Designing a minibinder for a glutaredoxin family protein

A tryptophan sits in a loop of our target, a glutaredoxin family protein, with a phenylalanine on one side and an arginine on the other. Facing it is a helical minibinder of 63 residues. All structures and binding outcomes here are computed predictions, not measurements.

Target sequence: MPNITLTLIGKPSCHLCDDARLVVNDVVAQLHSADSPAIDPGVSRLIVRELSIETDRALFDEYWEQIPVLLINGKVHNFWRIDPVRLTNSLKELL

Starting binder: SSEIKEAIKEIIRNAPDPDEAWYEISTLIMEAAQAGEIDREDLRRFYRVFHNDNIEELEELLQ

Folding the sequences together gives this model.
Amino acid sequence: MPNITLTLIGKPSCHLCDDARLVVNDVVAQLHSADSPAIDPGVSRLIVRELSIETDRALFDEYWEQIPVLLINGKVHNFWRIDPVRLTNSLKELL
Amino acid sequence: SSEIKEAIKEIIRNAPDPDEAWYEISTLIMEAAQAGEIDREDLRRFYRVFHNDNIEELEELLQ
Repeated sequence: MPNITLTLIGKPSCHLCDDARLVVNDVVAQLHSADSPAIDPGVSRLIVRELSIETDRALFDEYWEQIPVLLINGKVHNFWRIDPVRLTNSLKELL
Repeated sequence: SSEIKEAIKEIIRNAPDPDEAWYEISTLIMEAAQAGEIDREDLRRFYRVFHNDNIEELEELLQ
């Protein structure tokens, strides 16, 4: 199964970005604790990475009005307030 | 545009609680932005609403 990469783009000192990080981490943790991981050792293909607009001019130019923005495999999934139910459902469709 | 603002008013009217309303509104605005269907000035105003939790500015935007 191919990897699923979650990219969260935000900045420091941003309360919505802090909230989004908690949502993403909680959803990923719940999916890892589901019955699925015991069957396929490679199912842990959810890769989470975080980027900052403060250290990358191109990210700033493209995303500053959208942070926190969550991309799944390079496509925008949601921004600002990230719905944990919607994220969970989207990831389950890809797993 | 006024279509997006009317959709937001409908979400507020129908959402079962404030948290669900915020999730639905941010999803609507994200989809409009990805489709190129939202004015950049409106996007910036909504950005400030969400980042500042500013209900009064949201009400002004929806008038």

Each variant makes one or two substitutions in the running best, which at first is the starting binder.

Does S26->L compromise recognition of the target? Prediction: Yes, severely. The serine, in binder helix 2, rests against target R81 and hydrogen bonds to its backbone. Leucine is bulkier and its side chain cannot make that bond, which may be why no reliable binding arrangement emerges.

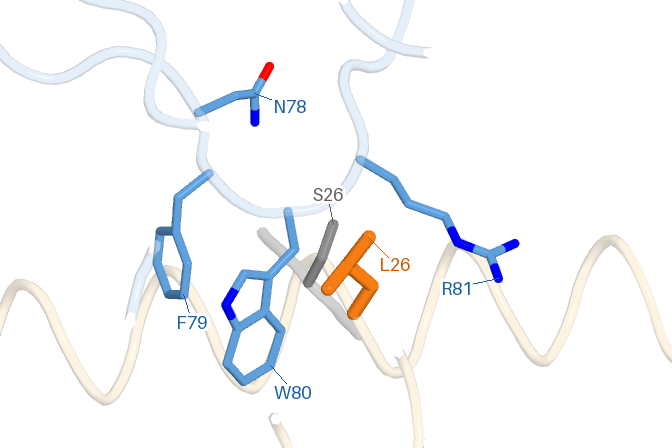
S26->L, with the old side chain in gray, the new one in orange, and target N78, F79, W80 and R81 in blue. These views use one predicted model apiece and draw its polar contacts as dashes; some don't hold up in repeat predictions, and the text doesn't count them.

Is binding tighter, looser or the same with S26->A? Prediction: Looser. Alanine loses the bond to target R81 and only grazes F79 and W80. Crowding is unlikely with so small a residue, so the serine hydroxyl itself appears useful.

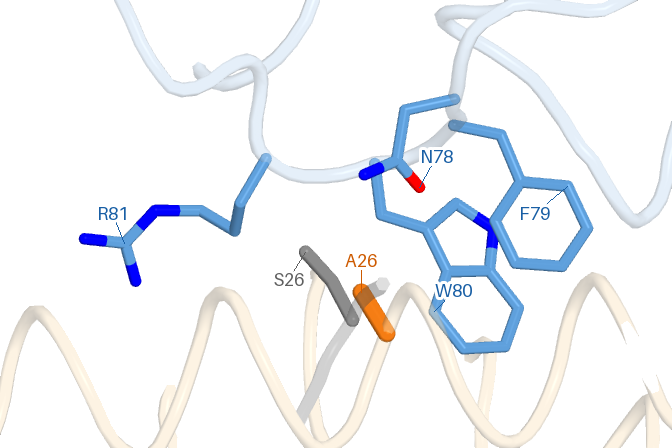
S26->A beside target N78, F79, W80 and R81.

Does M30->F with Q34->K raise, lower or preserve binding? Prediction: It lowers it. In helix 2, phenylalanine keeps methionine's contacts with target V76, N78 and F79 and adds H77. However, lysine gives up glutamine's contact with target V76, and binder A33 leaves target F79. Either substitution could be responsible.

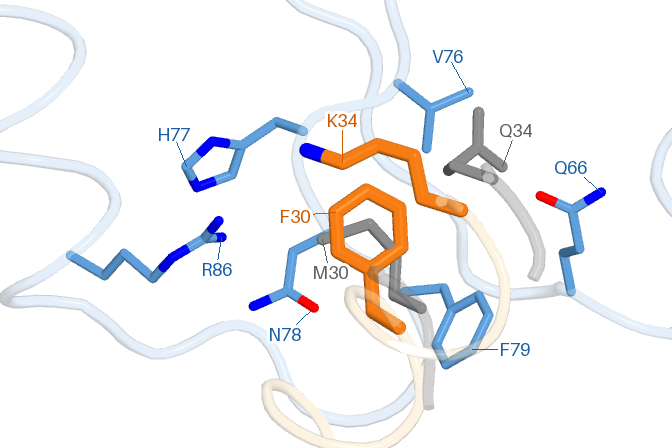
M30->F and Q34->K with target V76, H77, N78 and F79.

What's the verdict on R40->W? Prediction: Unfavourable, with weaker binding. This helix 3 arginine only brushes target E65, and tryptophan finds no lasting partner. Binder R44 also stops packing against E65. Positive charge may suit the surroundings of that acidic residue better.

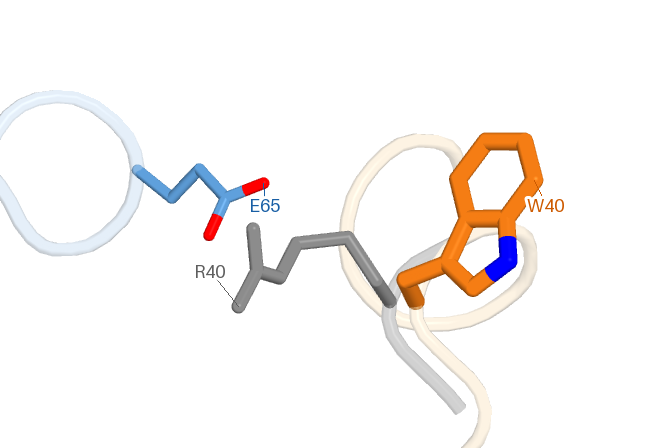
R40->W near target E65.

Does I29->Y with H51->F improve affinity? Prediction: No, affinity drops sharply. Binder I29 lies against target F79 and W80, while H51, in helix 3, touches target L16 and I67 and hydrogen bonds to H15 and the I67 backbone. The variant cannot be placed with confidence. Crowding at 29 and the loss of a polar ring at 51 are both plausible causes.

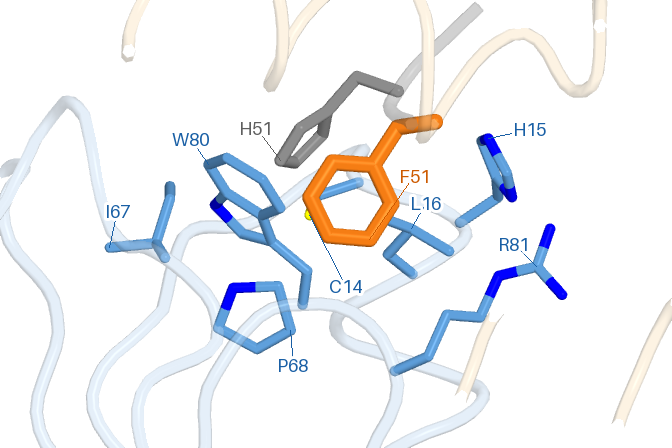
H51->F laid onto the earlier design's pose, near target H15, L16 and I67.

Does Y23->I compromise recognition? Prediction: No, recognition improves. The helix 2 tyrosine spans target R81, I82, D83 and P84, whereas isoleucine touches only D83, so the contacts do not explain the gain. This variant becomes the running best, and I23 is carried forward.

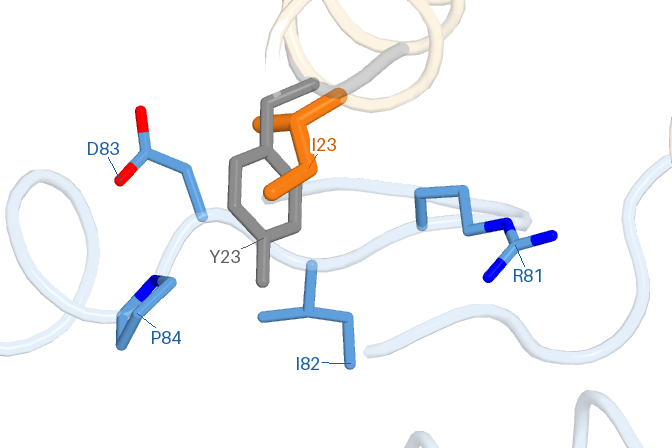
Y23->I beside target R81, I82, D83 and P84.

Is binding tighter, looser or the same with E31->V and L43->E? Prediction: Much looser. Binder E31 scarcely reaches target R86, but L43 sits against target E65 and W80. The variant has no dependable pose. A negative charge between a glutamate and an aromatic ring is the likelier problem, though the substitutions are not tested separately.

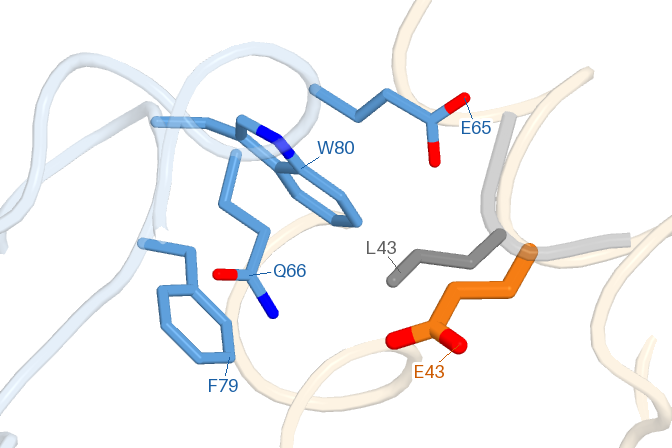
L43->E among target E65, Q66, F79 and W80.

Does Y47->L raise, lower or preserve binding? Prediction: It lowers it. In helix 3, leucine retains tyrosine's contacts with target E65 and W80 and adds W64. Contacts shift elsewhere too, with helix 2 losing some packing on target V76, H77 and F79. The broad ring may seat the whole binder better.

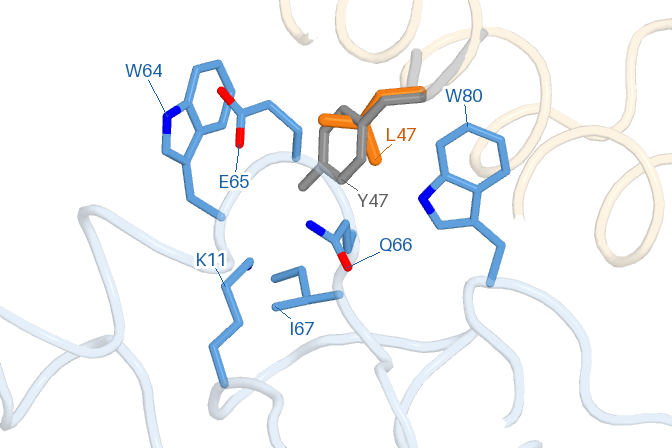
Y47->L with target W64, E65 and W80.

What's the verdict on F46->Y with E57->L? Prediction: Favourable, as binding improves. Tyrosine adds a hydroxyl but meets target W80 just as phenylalanine does, and position 57, in helix 4, has no stable target contact before or after. The contacts do not reveal which substitution helps. Both join I23 in the running best.

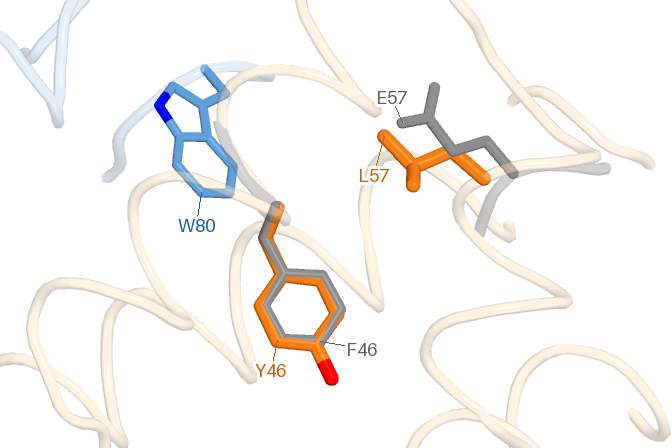
F46->Y and E57->L, shown with target W80.

Does F50->V improve affinity? Prediction: No, affinity drops. The helix 3 phenylalanine covers target W80 and R81, but valine reaches only W80. Neighbouring binder H51 also loses its packing against target I67, suggesting that the ring supports both patches.

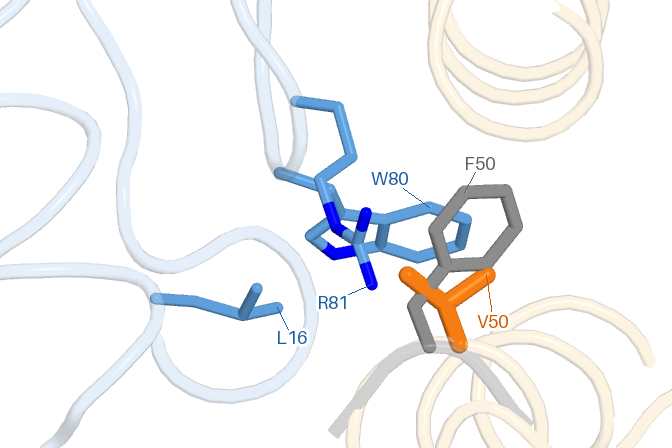
F50->V near target L16, W80 and R81.

Does S26->N with I29->V compromise recognition? Prediction: Yes, severely. Asparagine keeps the bond to the target R81 backbone and adds one to that of F79, while valine holds W80 but loses F79. Binder T27 loses its bond to target N78, and binder M30 leaves target V76 and H77. The extra hydrogen bond apparently cannot offset a poorer fit along helix 2.

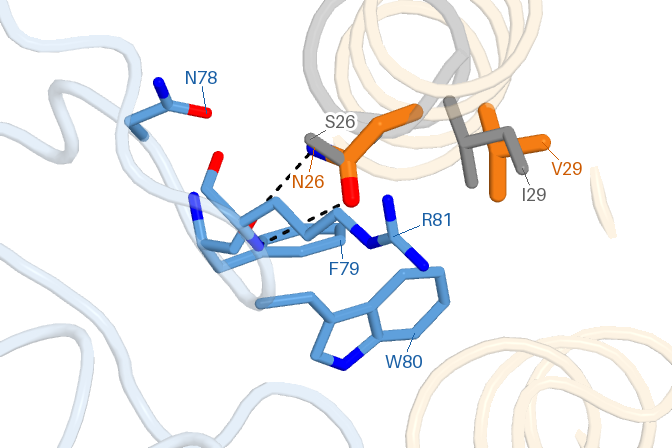
S26->N and I29->V beside target N78, F79, W80 and R81.

Is binding tighter, looser or the same with R40->I and R44->K? Prediction: Much looser. In the running best, both arginines form salt bridges with target E65, and R44 also leans on target W64. Isoleucine makes no steady contact, and lysine touches E65 without bridging to it. The lost bridges probably matter, although binder H51 also lets go of target I67.

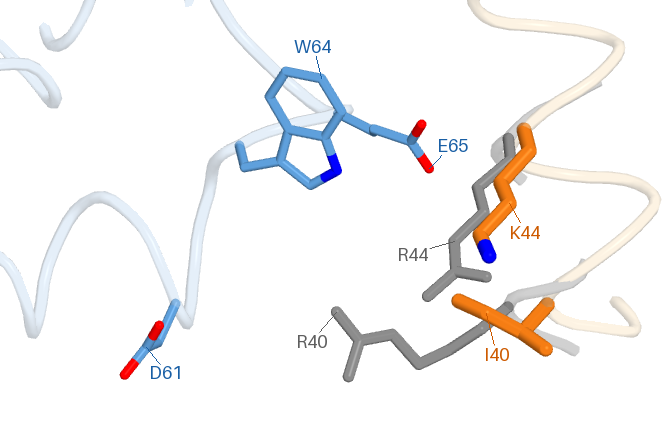
R40->I and R44->K with target D61, W64 and E65.

Does E31->D with F50->I raise, lower or preserve binding? Prediction: It lowers it greatly. Either acid at position 31 only skims target R86. Isoleucine at 50, like valine, keeps target W80 but loses R81, and binder H51 again stops packing against target I67. That resemblance points to the missing ring, without ruling out position 31.

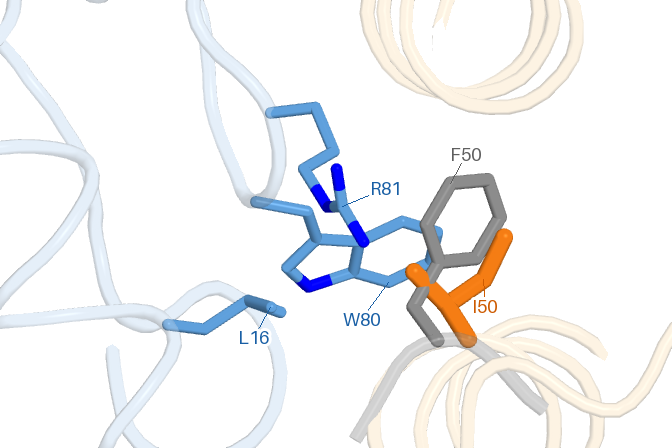
F50->I near target L16, W80 and R81.

What's the verdict on F50->L? Prediction: Unfavourable, with much weaker binding. Leucine also touches only target W80, binder H51 loses the same packing, and a new salt bridge from binder D19 to target R81 does not compensate. Hydrophobicity alone seems insufficient here, though the contacts leave it unclear why leucine costs more than valine.

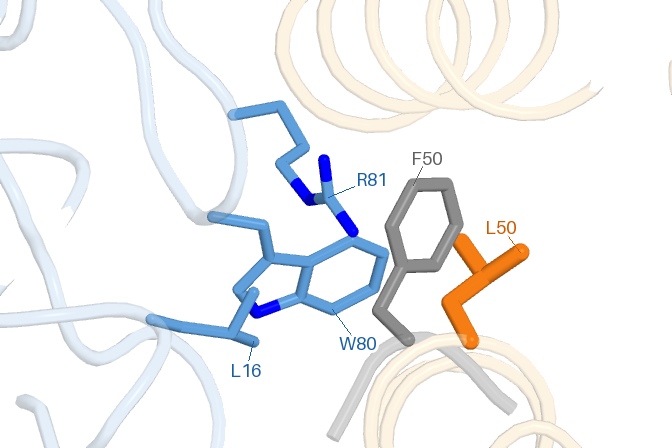
F50->L near target L16, W80 and R81.

Does T27->S with H51->N improve affinity? Prediction: No, affinity falls steeply. Serine preserves threonine's hydrogen bond to target N78 but, lacking the methyl group, loses R86. Asparagine merely brushes target H15 and L16, giving up histidine's packing and its bond to the I67 backbone. Both losses could contribute.

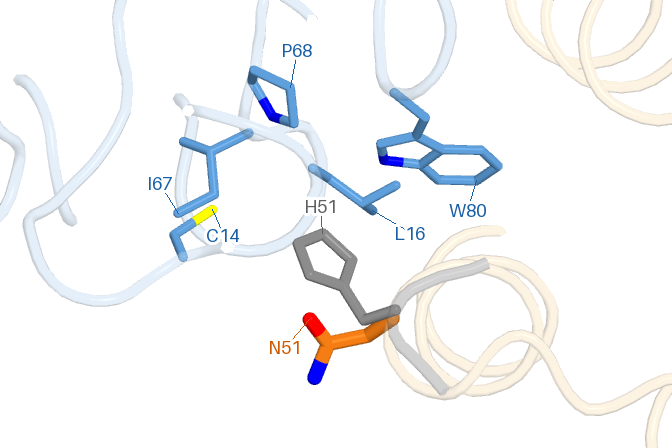
H51->N among target C14, L16, I67 and P68.

Does M30->A with L61->V compromise recognition? Prediction: Yes, recognition is compromised. Methionine stretches along the target strand from V76 to F79, while alanine reaches only F79. Binder position 61, in helix 4, has no steady target contact either way, so reduced coverage of the strand is the more likely cause.

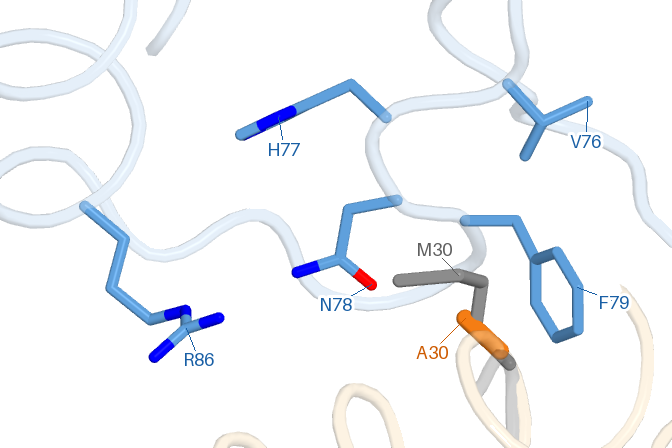
M30->A beside target V76, H77, N78 and F79.

Is binding tighter, looser or the same with Y46->E? Prediction: Much looser. An aromatic partner of target W80 gives way to a charged side chain, and no convincing complex forms. Since both phenylalanine and tyrosine fit here, the ring is probably what matters.

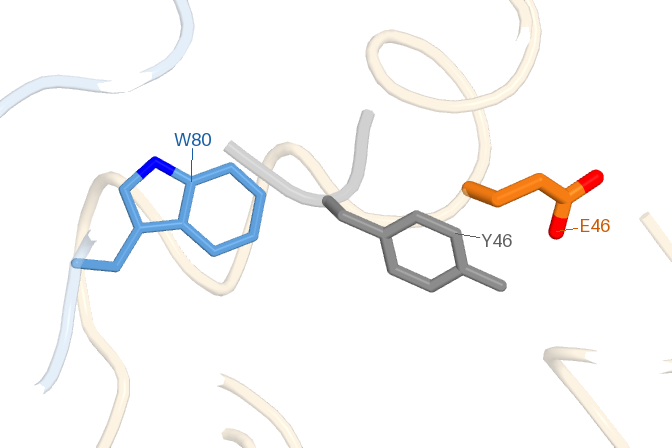
Y46->E laid onto the earlier design's pose, beside target W80.

Does S26->M raise, lower or preserve binding? Prediction: It lowers it greatly. Serine tucks against target W80 and R81 and bonds to the R81 backbone. Methionine, like leucine, leaves the binder without a trustworthy pose, suggesting too little room even for a flexible chain.

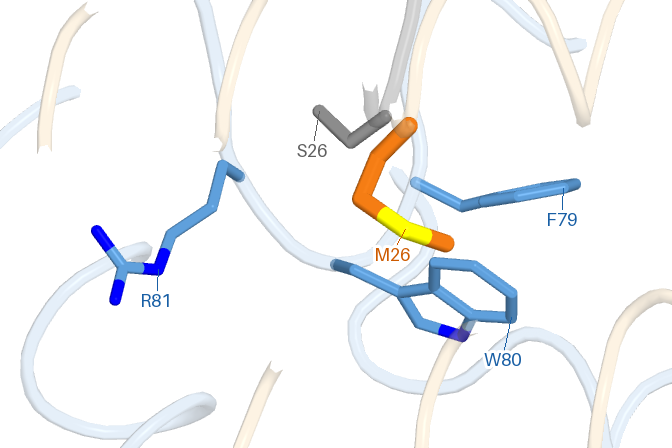
S26->M laid onto the earlier design's pose, near target F79, W80 and R81.

What's the verdict on L43->F with R44->N? Prediction: Unfavourable, with far weaker binding. Phenylalanine adds target Q66 and F79 to leucine's contacts with E65 and W80. Asparagine, however, loses target W64 and the E65 salt bridge, and binder A33 and Q34 slip off the target strand. The cause could be lost charge, added bulk or both.

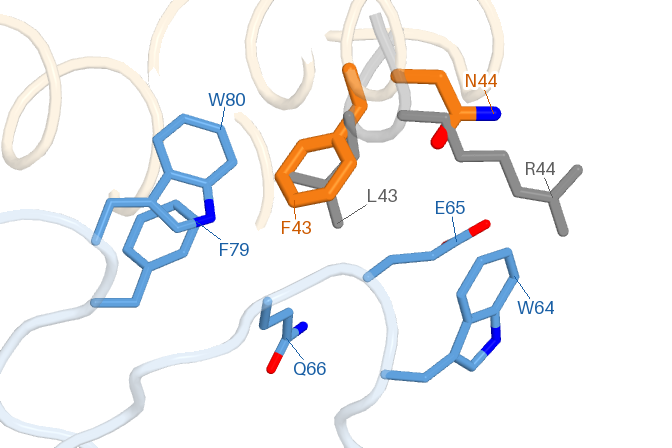
L43->F and R44->N with target W64, E65, Q66, F79 and W80.

The best design overall carries Y23->I, F46->Y and E57->L. It is predicted to bind better than the start, with a confidently modelled interface.

Final binder: SSEIKEAIKEIIRNAPDPDEAWIEISTLIMEAAQAGEIDREDLRRYYRVFHNDNIELLEELLQ

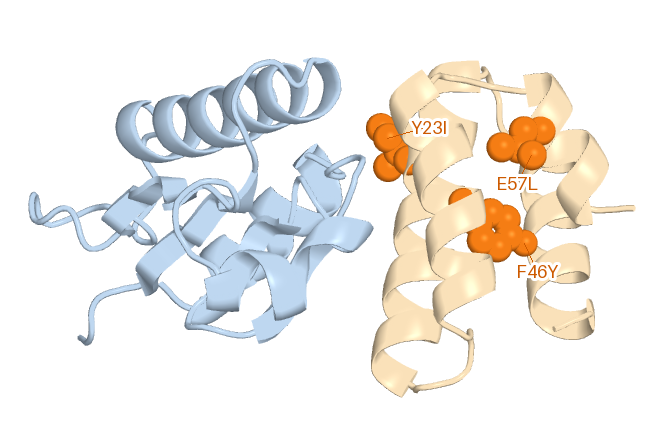
The final complex, with the target in pale blue, the binder in pale orange, and side chains that differ from the start as orange spheres.

What does this target want from a binder? The predictions favour a largely hydrophobic wrap around target W80, built from binder I29 and L43 and aromatic rings at 46, 47 and 50. They favour a small hydrogen bonding serine at 26, isoleucine over tyrosine at 23, and T27 and M30 along the target strand. At the edges, the preferred design keeps arginines at 40 and 44 for target E65, and histidine at 51 for the target I67 backbone. Support for binder positions 27, 29, 30, 43, 44 and 51 comes from paired substitutions, so it is less certain.

The predictions argue against bulk at 26, aliphatic replacements for the rings at 47 and 50, acidic side chains beside target W80, and giving up the salt bridges to target E65.